Client: This site features a proline on a loop just beyond a strand. The target is a bacterial DUF4258 domain-containing protein: MSFVQFPFQSQKLHWTDHAKMKMSFYGLSENRVKRVLRNPKRYEEGVLEKAVALMQPTSIKNREGKETWNQEIWVMILKAGGKTKVISVWRYPGVAPERSPVPKEILDELIEQEDEFLPEIA

The starting design is an 88-residue minibinder: QSLSELMELTKKFRKKFLEEHPEKKAVFERFARNGGEFGGDDEEEDDEVYDAMASFYHYLKEKMGDRIAHYLKYHLVPLFREYLILDR

Folding the sequences together gives this model.
Amino acid sequence: MSFVQFPFQSQKLHWTDHAKMKMSFYGLSENRVKRVLRNPKRYEEGVLEKAVALMQPTSIKNREGKETWNQEIWVMILKAGGKTKVISVWRYPGVAPERSPVPKEILDELIEQEDEFLPEIA
Amino acid sequence: QSLSELMELTKKFRKKFLEEHPEKKAVFERFARNGGEFGGDDEEEDDEVYDAMASFYHYLKEKMGDRIAHYLKYHLVPLFREYLILDR
């Protein structure tokens, strides 16, 4: 699967306290997160309302003409009103499954933090 | 199988894995000398550390099966922090 061009990221990014904690936990800088958002290899919608999870592998290997990797970096954002809010990040050990690639543990964390990252409604 | 027994078995396999892979053991020893935390200022070093954890995760899947290893994949970081602090 080739890299997928996600919509341009000229918008101001907002970072939740939860996302900042996860970034520190995994050693993921703002610049690293922006690189994932600018040029993701995969994205998933529908996990939470208005949420998108985007991914880049850390390195790509070719085995018999098929791409594979040993680690992924994931970023989850909320998009509302022309704003983009980074609500979580994580590393994944291997290739995440085609179905339900976002771990339950990530979803549980976000549900517990829902007041912080709920989209603002005008 | 209780969670306590699963964790002890996982730590046993972790010890064996590191004995069999001295290059990955060296990565974790460097990680421990740096306080058992990702620095965030050297992307390649941080990627290498988690890559070694991911390699252990796949080793664990081979030894214990996918369903059992699945419970532990989200706990890889604390598993290795705990090992280097407590078992050294």

Consultant: That proline is target P93. The starting binder meets the site mainly through helices 3 and 4. Every structure and binding effect here is a model prediction, not an experimental finding.

Client: Step one makes D46Y, P78V and R81N in the binder. What happens?

Consultant: Predicted affinity decreases sharply. Y46 gains packing against target Y26 and G27, but binder F38 loses its hold on those same residues, suggesting competition for one surface. Neither V78 nor the shorter N81 reaches target F25.

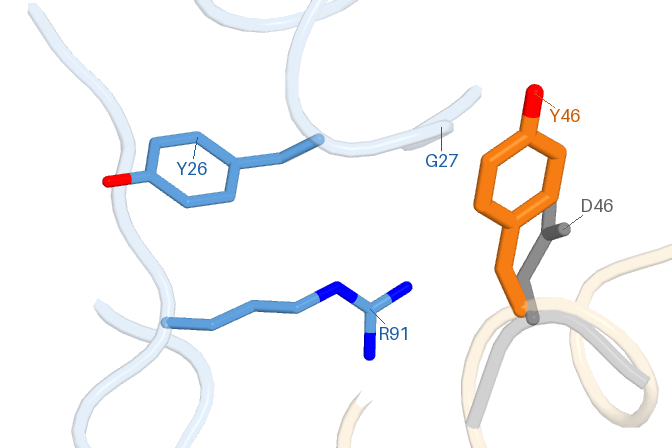
D46Y beside target Y26, G27 and R91, with the old side chain gray, the new one orange and target residues blue. In every panel, a dashed line is a polar contact in that particular model; the text follows the consensus of the predictions, so the two can differ.

Client: Back on the starting design, what about F38L with L76I?

Consultant: The pair is computed to be unfavorable. In the binder's loop, leucine keeps target Y26 but misses G27, which the larger ring covers. On helix 4, isoleucine, branched nearer the backbone, loses leucine's contact with target P93.

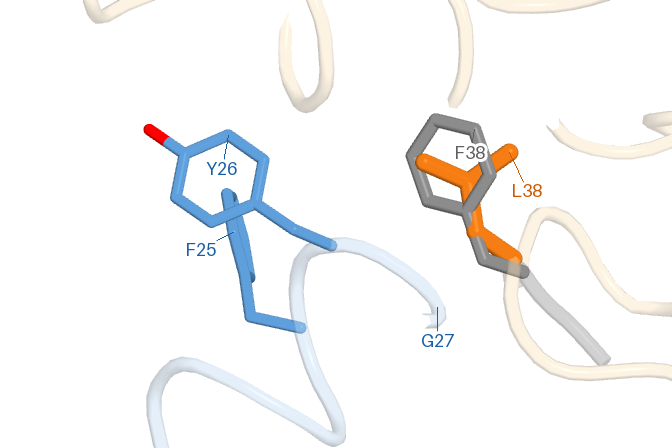
F38L near target F25, Y26 and G27.

Client: And A54L with R81Q?

Consultant: That is predicted to be very harmful, and no reliable binding arrangement emerges. Originally, A54 on helix 3 nestles against target N70 and P93, while R81 on helix 4 rests on target F25. Either mutation could be responsible.

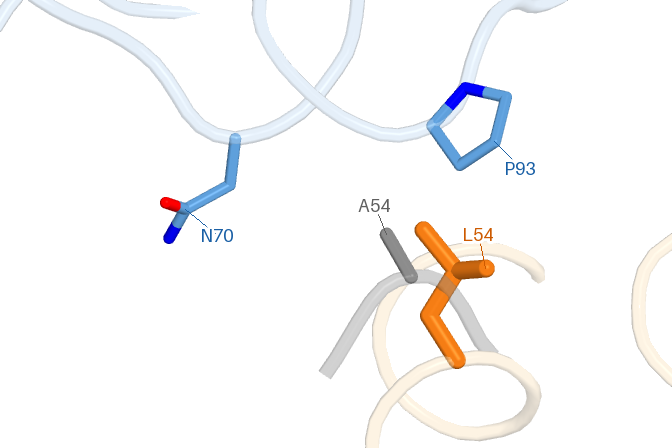
A54L beside target N70 and P93.

Client: Step four combines Y57Q and L76I.

Consultant: It is a much poorer predicted binder. Q57 still touches target P93, while I76 again does not. Aromatic faces stack well on proline, so losing the tyrosine ring may add to the cost.

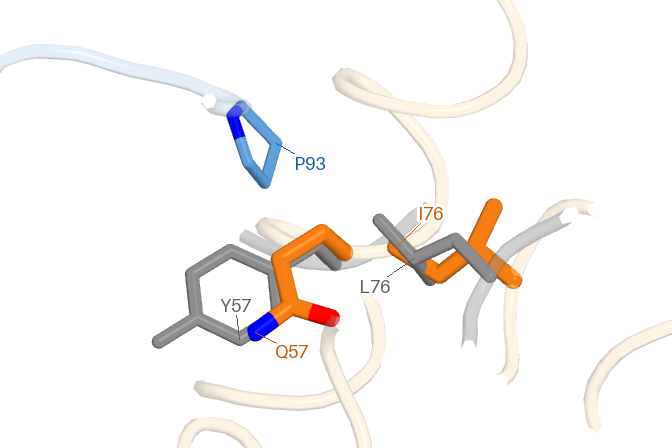
Y57Q and L76I around target P93.

Client: How do D47S and L76K fare?

Consultant: Predicted affinity decreases steeply, with no dependable pose. Binder D47 on helix 3 forms salt bridges with target R32 and R91, which neutral serine cannot replace. Lysine also puts a charge where leucine meets target P93.

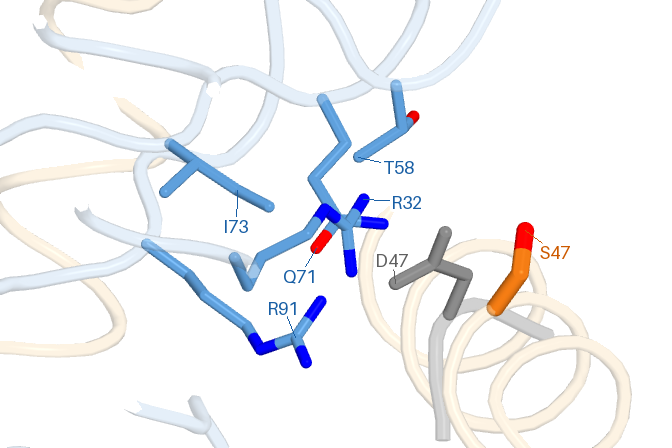
D47S laid onto the earlier pose, near target R32, T58, Q71 and R91.

Client: What about F38M, A54Q and S55L?

Consultant: Together they are computed to be highly unfavorable, and the binder's placement becomes uncertain. They remove the ring over target Y26 and G27, enlarge the side chain facing target P93, and eliminate serine's hydrogen bond to target N70.

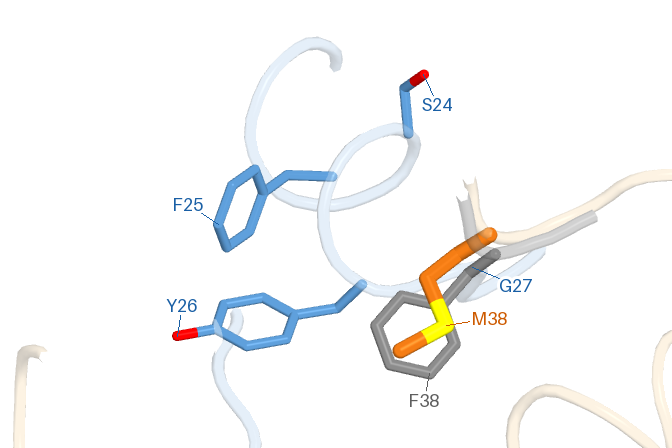
F38M laid onto the earlier pose, beside target F25, Y26 and G27.

Client: Next is Y74T with L76I, both on helix 4.

Consultant: This is a poorer predicted binder. Threonine keeps contact with target E105 but loses tyrosine's packing on I106 and hydrogen bond to E109, probably for lack of reach. I76 again misses target P93.

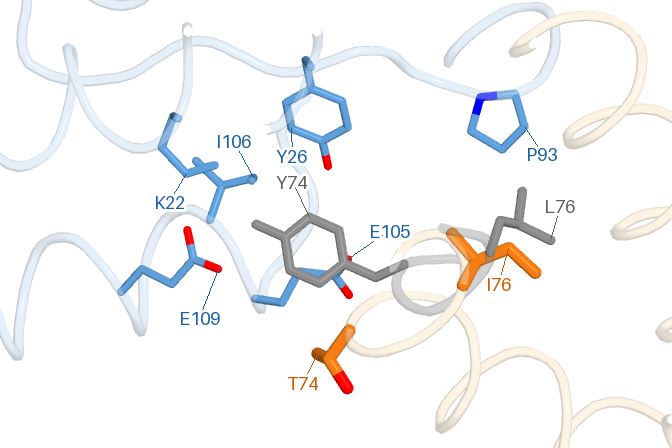
Y74T and L76I with target P93, E105, I106 and E109.

Client: Step eight brings G40P, D46N and K73Y.

Consultant: Predicted affinity increases, and this becomes the running best. N46 hydrogen-bonds to the backbone of target G27, which aspartate only grazes. Y73 trades lysine's contacts with target Y92 for packing on P93, and loop residue P40 merely brushes target S29. Binder Y50 shifts toward target Y26 and the F25 backbone. No single mutation can take the credit.

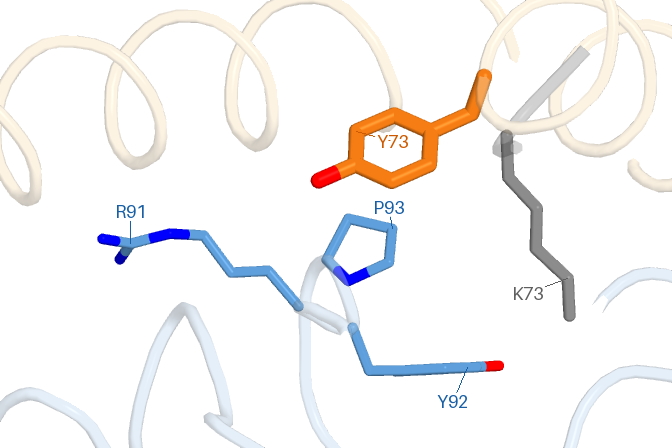
K73Y beside target R91, Y92 and P93.

Client: Carrying those three forward, what do Y50K, H70Y and R81M do?

Consultant: They are predicted to be severely harmful, leaving no trustworthy pose. Lysine replaces a ring lying against target Y26 and R91, whose positive charge may repel it. Binder H70's hydrogen bond to target E105 and R81's packing on target F25 are also at stake.

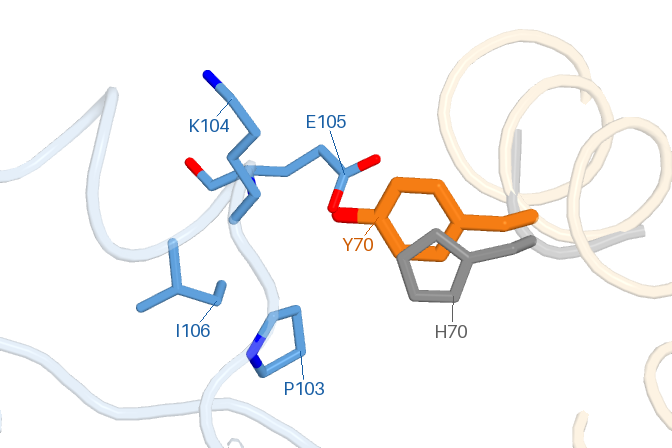
H70Y laid onto the earlier pose, near target P103, E105 and I106.

Client: And E43K with Y50L, on helix 3?

Consultant: The result is a far poorer predicted binder. Reversing the charge at 43 removes salt bridges to target R32 and R35. Leucine keeps target R91 but loses Y26 and, lacking a hydroxyl, the hydrogen bond to the F25 backbone.

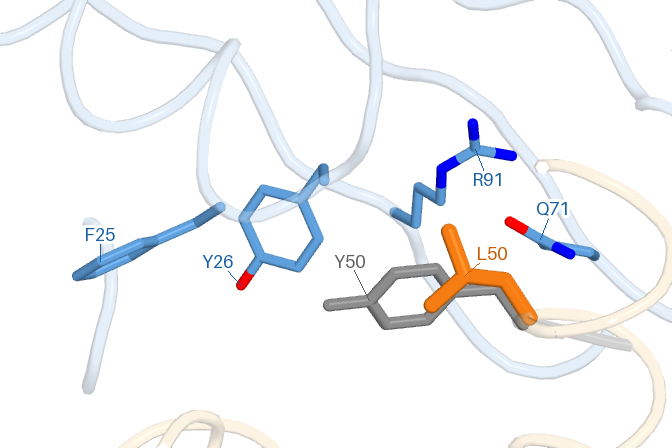
Y50L among target F25, Y26, Q71 and R91.

Client: Step eleven tries E43R, D51E and A54L.

Consultant: Predicted affinity decreases greatly, and the complex has no convincing arrangement. Arginine at 43 would face target R32 and R35, so repulsion is plausible. Binder D51 makes only marginal contact beforehand, while leucine may fit poorly against target P93.

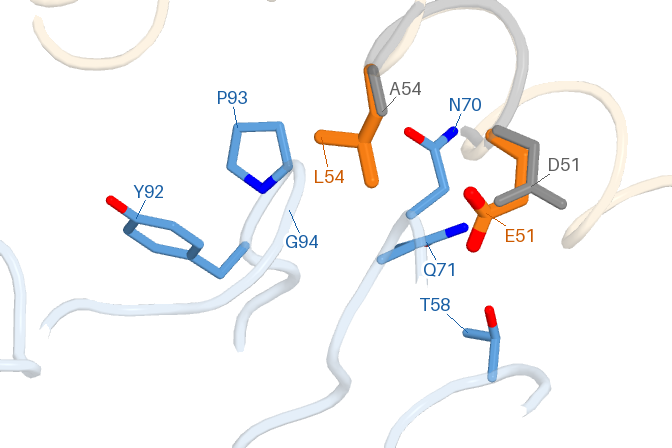
A54L and D51E laid onto the earlier pose, near target N70, Q71 and P93.

Client: What about A54H and Y57F?

Consultant: They are predicted to be harmless, with no clear gain, so the running best stands. H54 keeps target P93 and adds Q71, so size alone cannot explain the other results at 54. F57 still packs on P93 without a hydroxyl. Binder H70 and H75 lose hydrogen bonds to target E105.

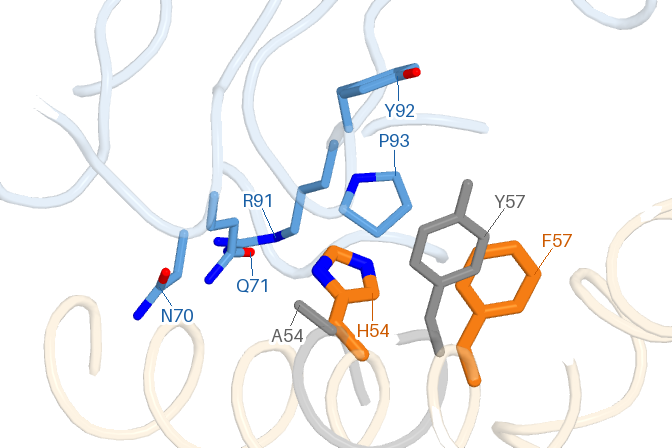
A54H and Y57F near target Q71, Y92 and P93.

Client: Then P40G, Y50W and E82I?

Consultant: Predicted affinity is essentially unchanged, and they are not kept. Tryptophan packs on target F25, Y26 and R91 and hydrogen-bonds to the Y26 backbone, apparently filling tyrosine's role as a ring with a donor. Binder positions 40 and 82 make little or no contact either way.

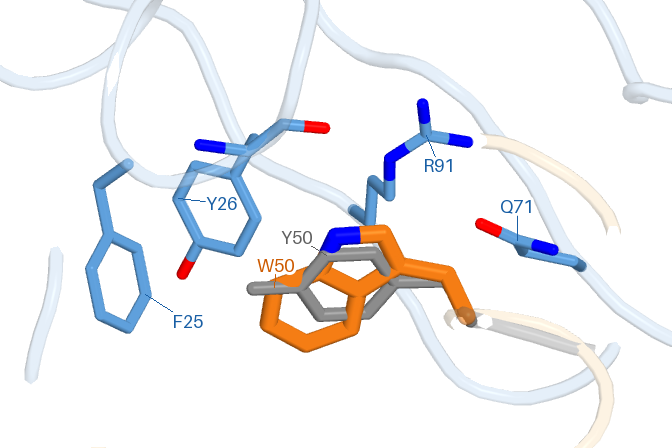
Y50W among target F25, Y26, Q71 and R91.

Client: How does Y50E with Y73F compare?

Consultant: It is computed to be strongly unfavorable, without a credible pose. Glutamate offers neither a ring for target Y26 nor a donor for the F25 backbone. F73 keeps the ring that meets target P93, so I suspect position 50 more.

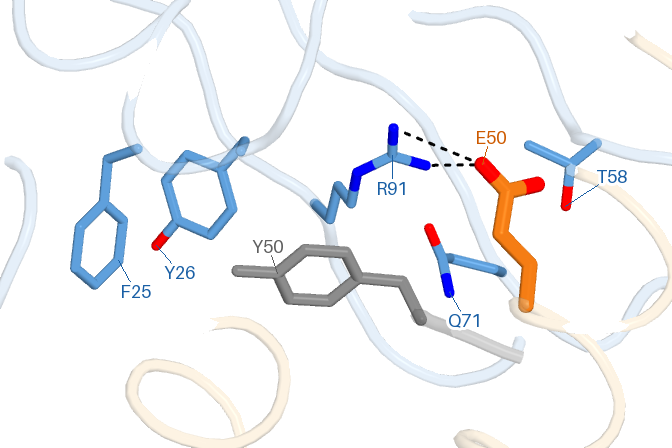
Y50E near target F25, Y26 and R91.

Client: Step fifteen makes D47Y, Y73E and H75R.

Consultant: This is a much poorer predicted binder, and it docks differently. Y47 lies against target Q71 and R91 but loses both salt bridges. E73 leaves target P93 for F25, close to the like-charged E109. R75 gives up histidine's contacts with target E105.

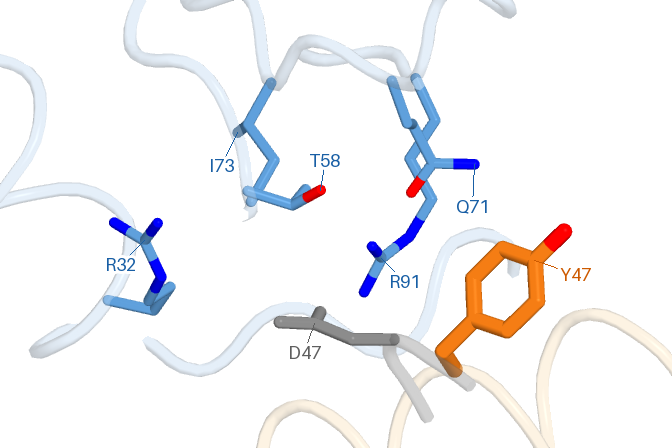
D47Y near target R32, T58, Q71 and R91.

Client: What about D47E, D51P and R81K?

Consultant: The set is predicted to be very harmful. E47 bridges to target R91 but not R32, so charge alone seems insufficient. P51 only skims the target and may distort helix 3. K81 swaps packing on target F25 for a backbone hydrogen bond, while binder F38 and E43 lose packing.

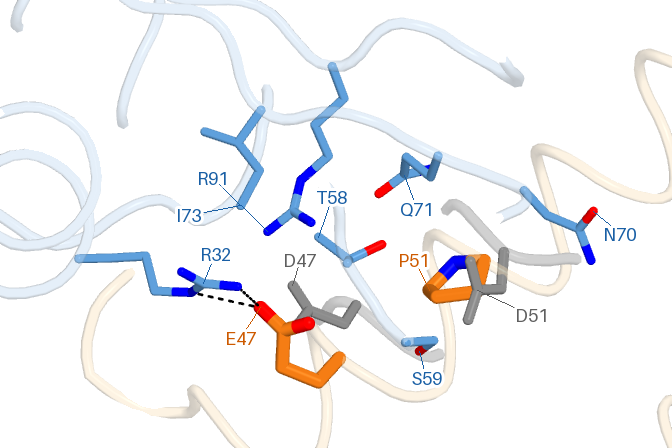
D47E and D51P near target R32, T58, Q71 and R91.

Client: And D47Q with Y50V?

Consultant: Predicted affinity decreases dramatically, and no reliable pose appears. Glutamine lacks the charge for target R32 and R91, while valine is probably too short to span target Y26 and R91.

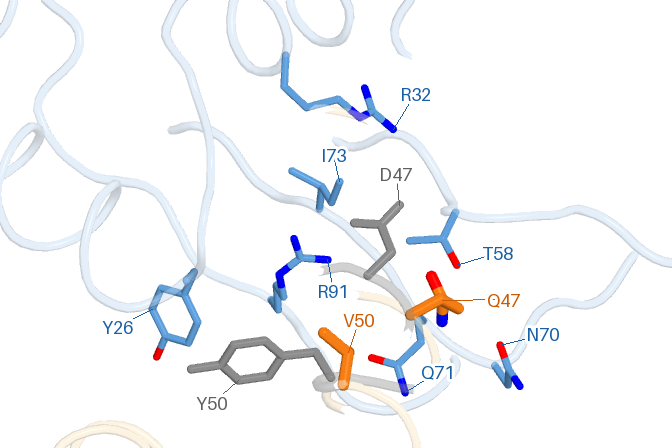
D47Q and Y50V near target Y26, R32 and R91.

Client: Step eighteen pairs Y74F and V77K on helix 4.

Consultant: The pair is predicted to be helpful and becomes the running best. F74 retains packing on target P93, P103 and E105 and adds Y92. The hydrogen bond to the target R91 backbone passes from binder Y74 to Y73. K77 keeps valine's contact with target F25 and adds a salt bridge to E109, suiting this patch of ring and acid. Binder H75 loses target E105. The two mutations' shares remain unresolved.

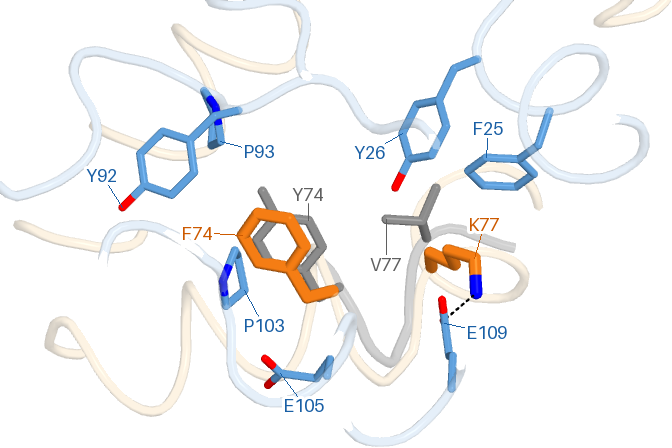
Y74F and V77K with target F25, Y92, P93, P103, E105 and E109.

Client: Which design is best overall?

Consultant: That one, carrying G40P, D46N, K73Y, Y74F and V77K. It is a far better predicted binder than the start, with a confidently modelled interface: QSLSELMELTKKFRKKFLEEHPEKKAVFERFARNGGEFGPDDEEENDEVYDAMASFYHYLKEKMGDRIAHYLYFHLKPLFREYLILDR

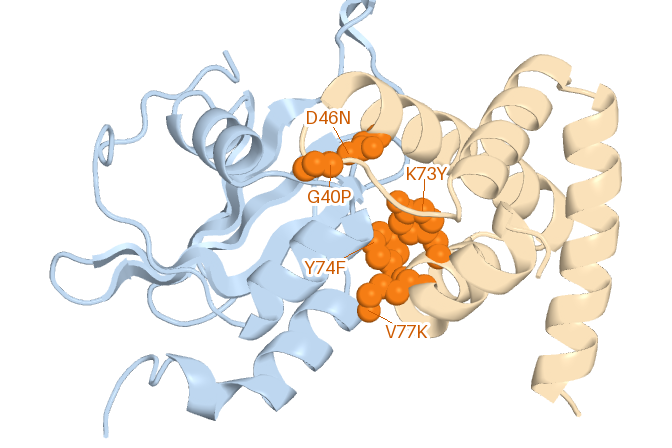
The final complex, with the target pale blue, the binder pale orange and side chains that differ from the start as orange spheres.

Client: So what does this target want from a binder?

Consultant: The predictions favor acids on helix 3 facing the target's arginines: E43 for R32 and R35, and specifically aspartate at 47 for R32 and R91. Along target F25, Y26 and G27, they favor binder F38, N46, R81 and an aromatic hydrogen-bond donor at 50, tyrosine or tryptophan. Around target P93, they favor rings at binder 57, 73 and 74, with alanine or histidine at 54. Binder H70 and K77 supply partners for target E105 and E109.

Because the mutations come in groups, individual assignments are inferences. Still, the predictions argue against positive charge at binder 43, replacing D47, nonaromatic residues at 50, an acid at 73, leucine or glutamine at 54, and isoleucine or lysine at 76.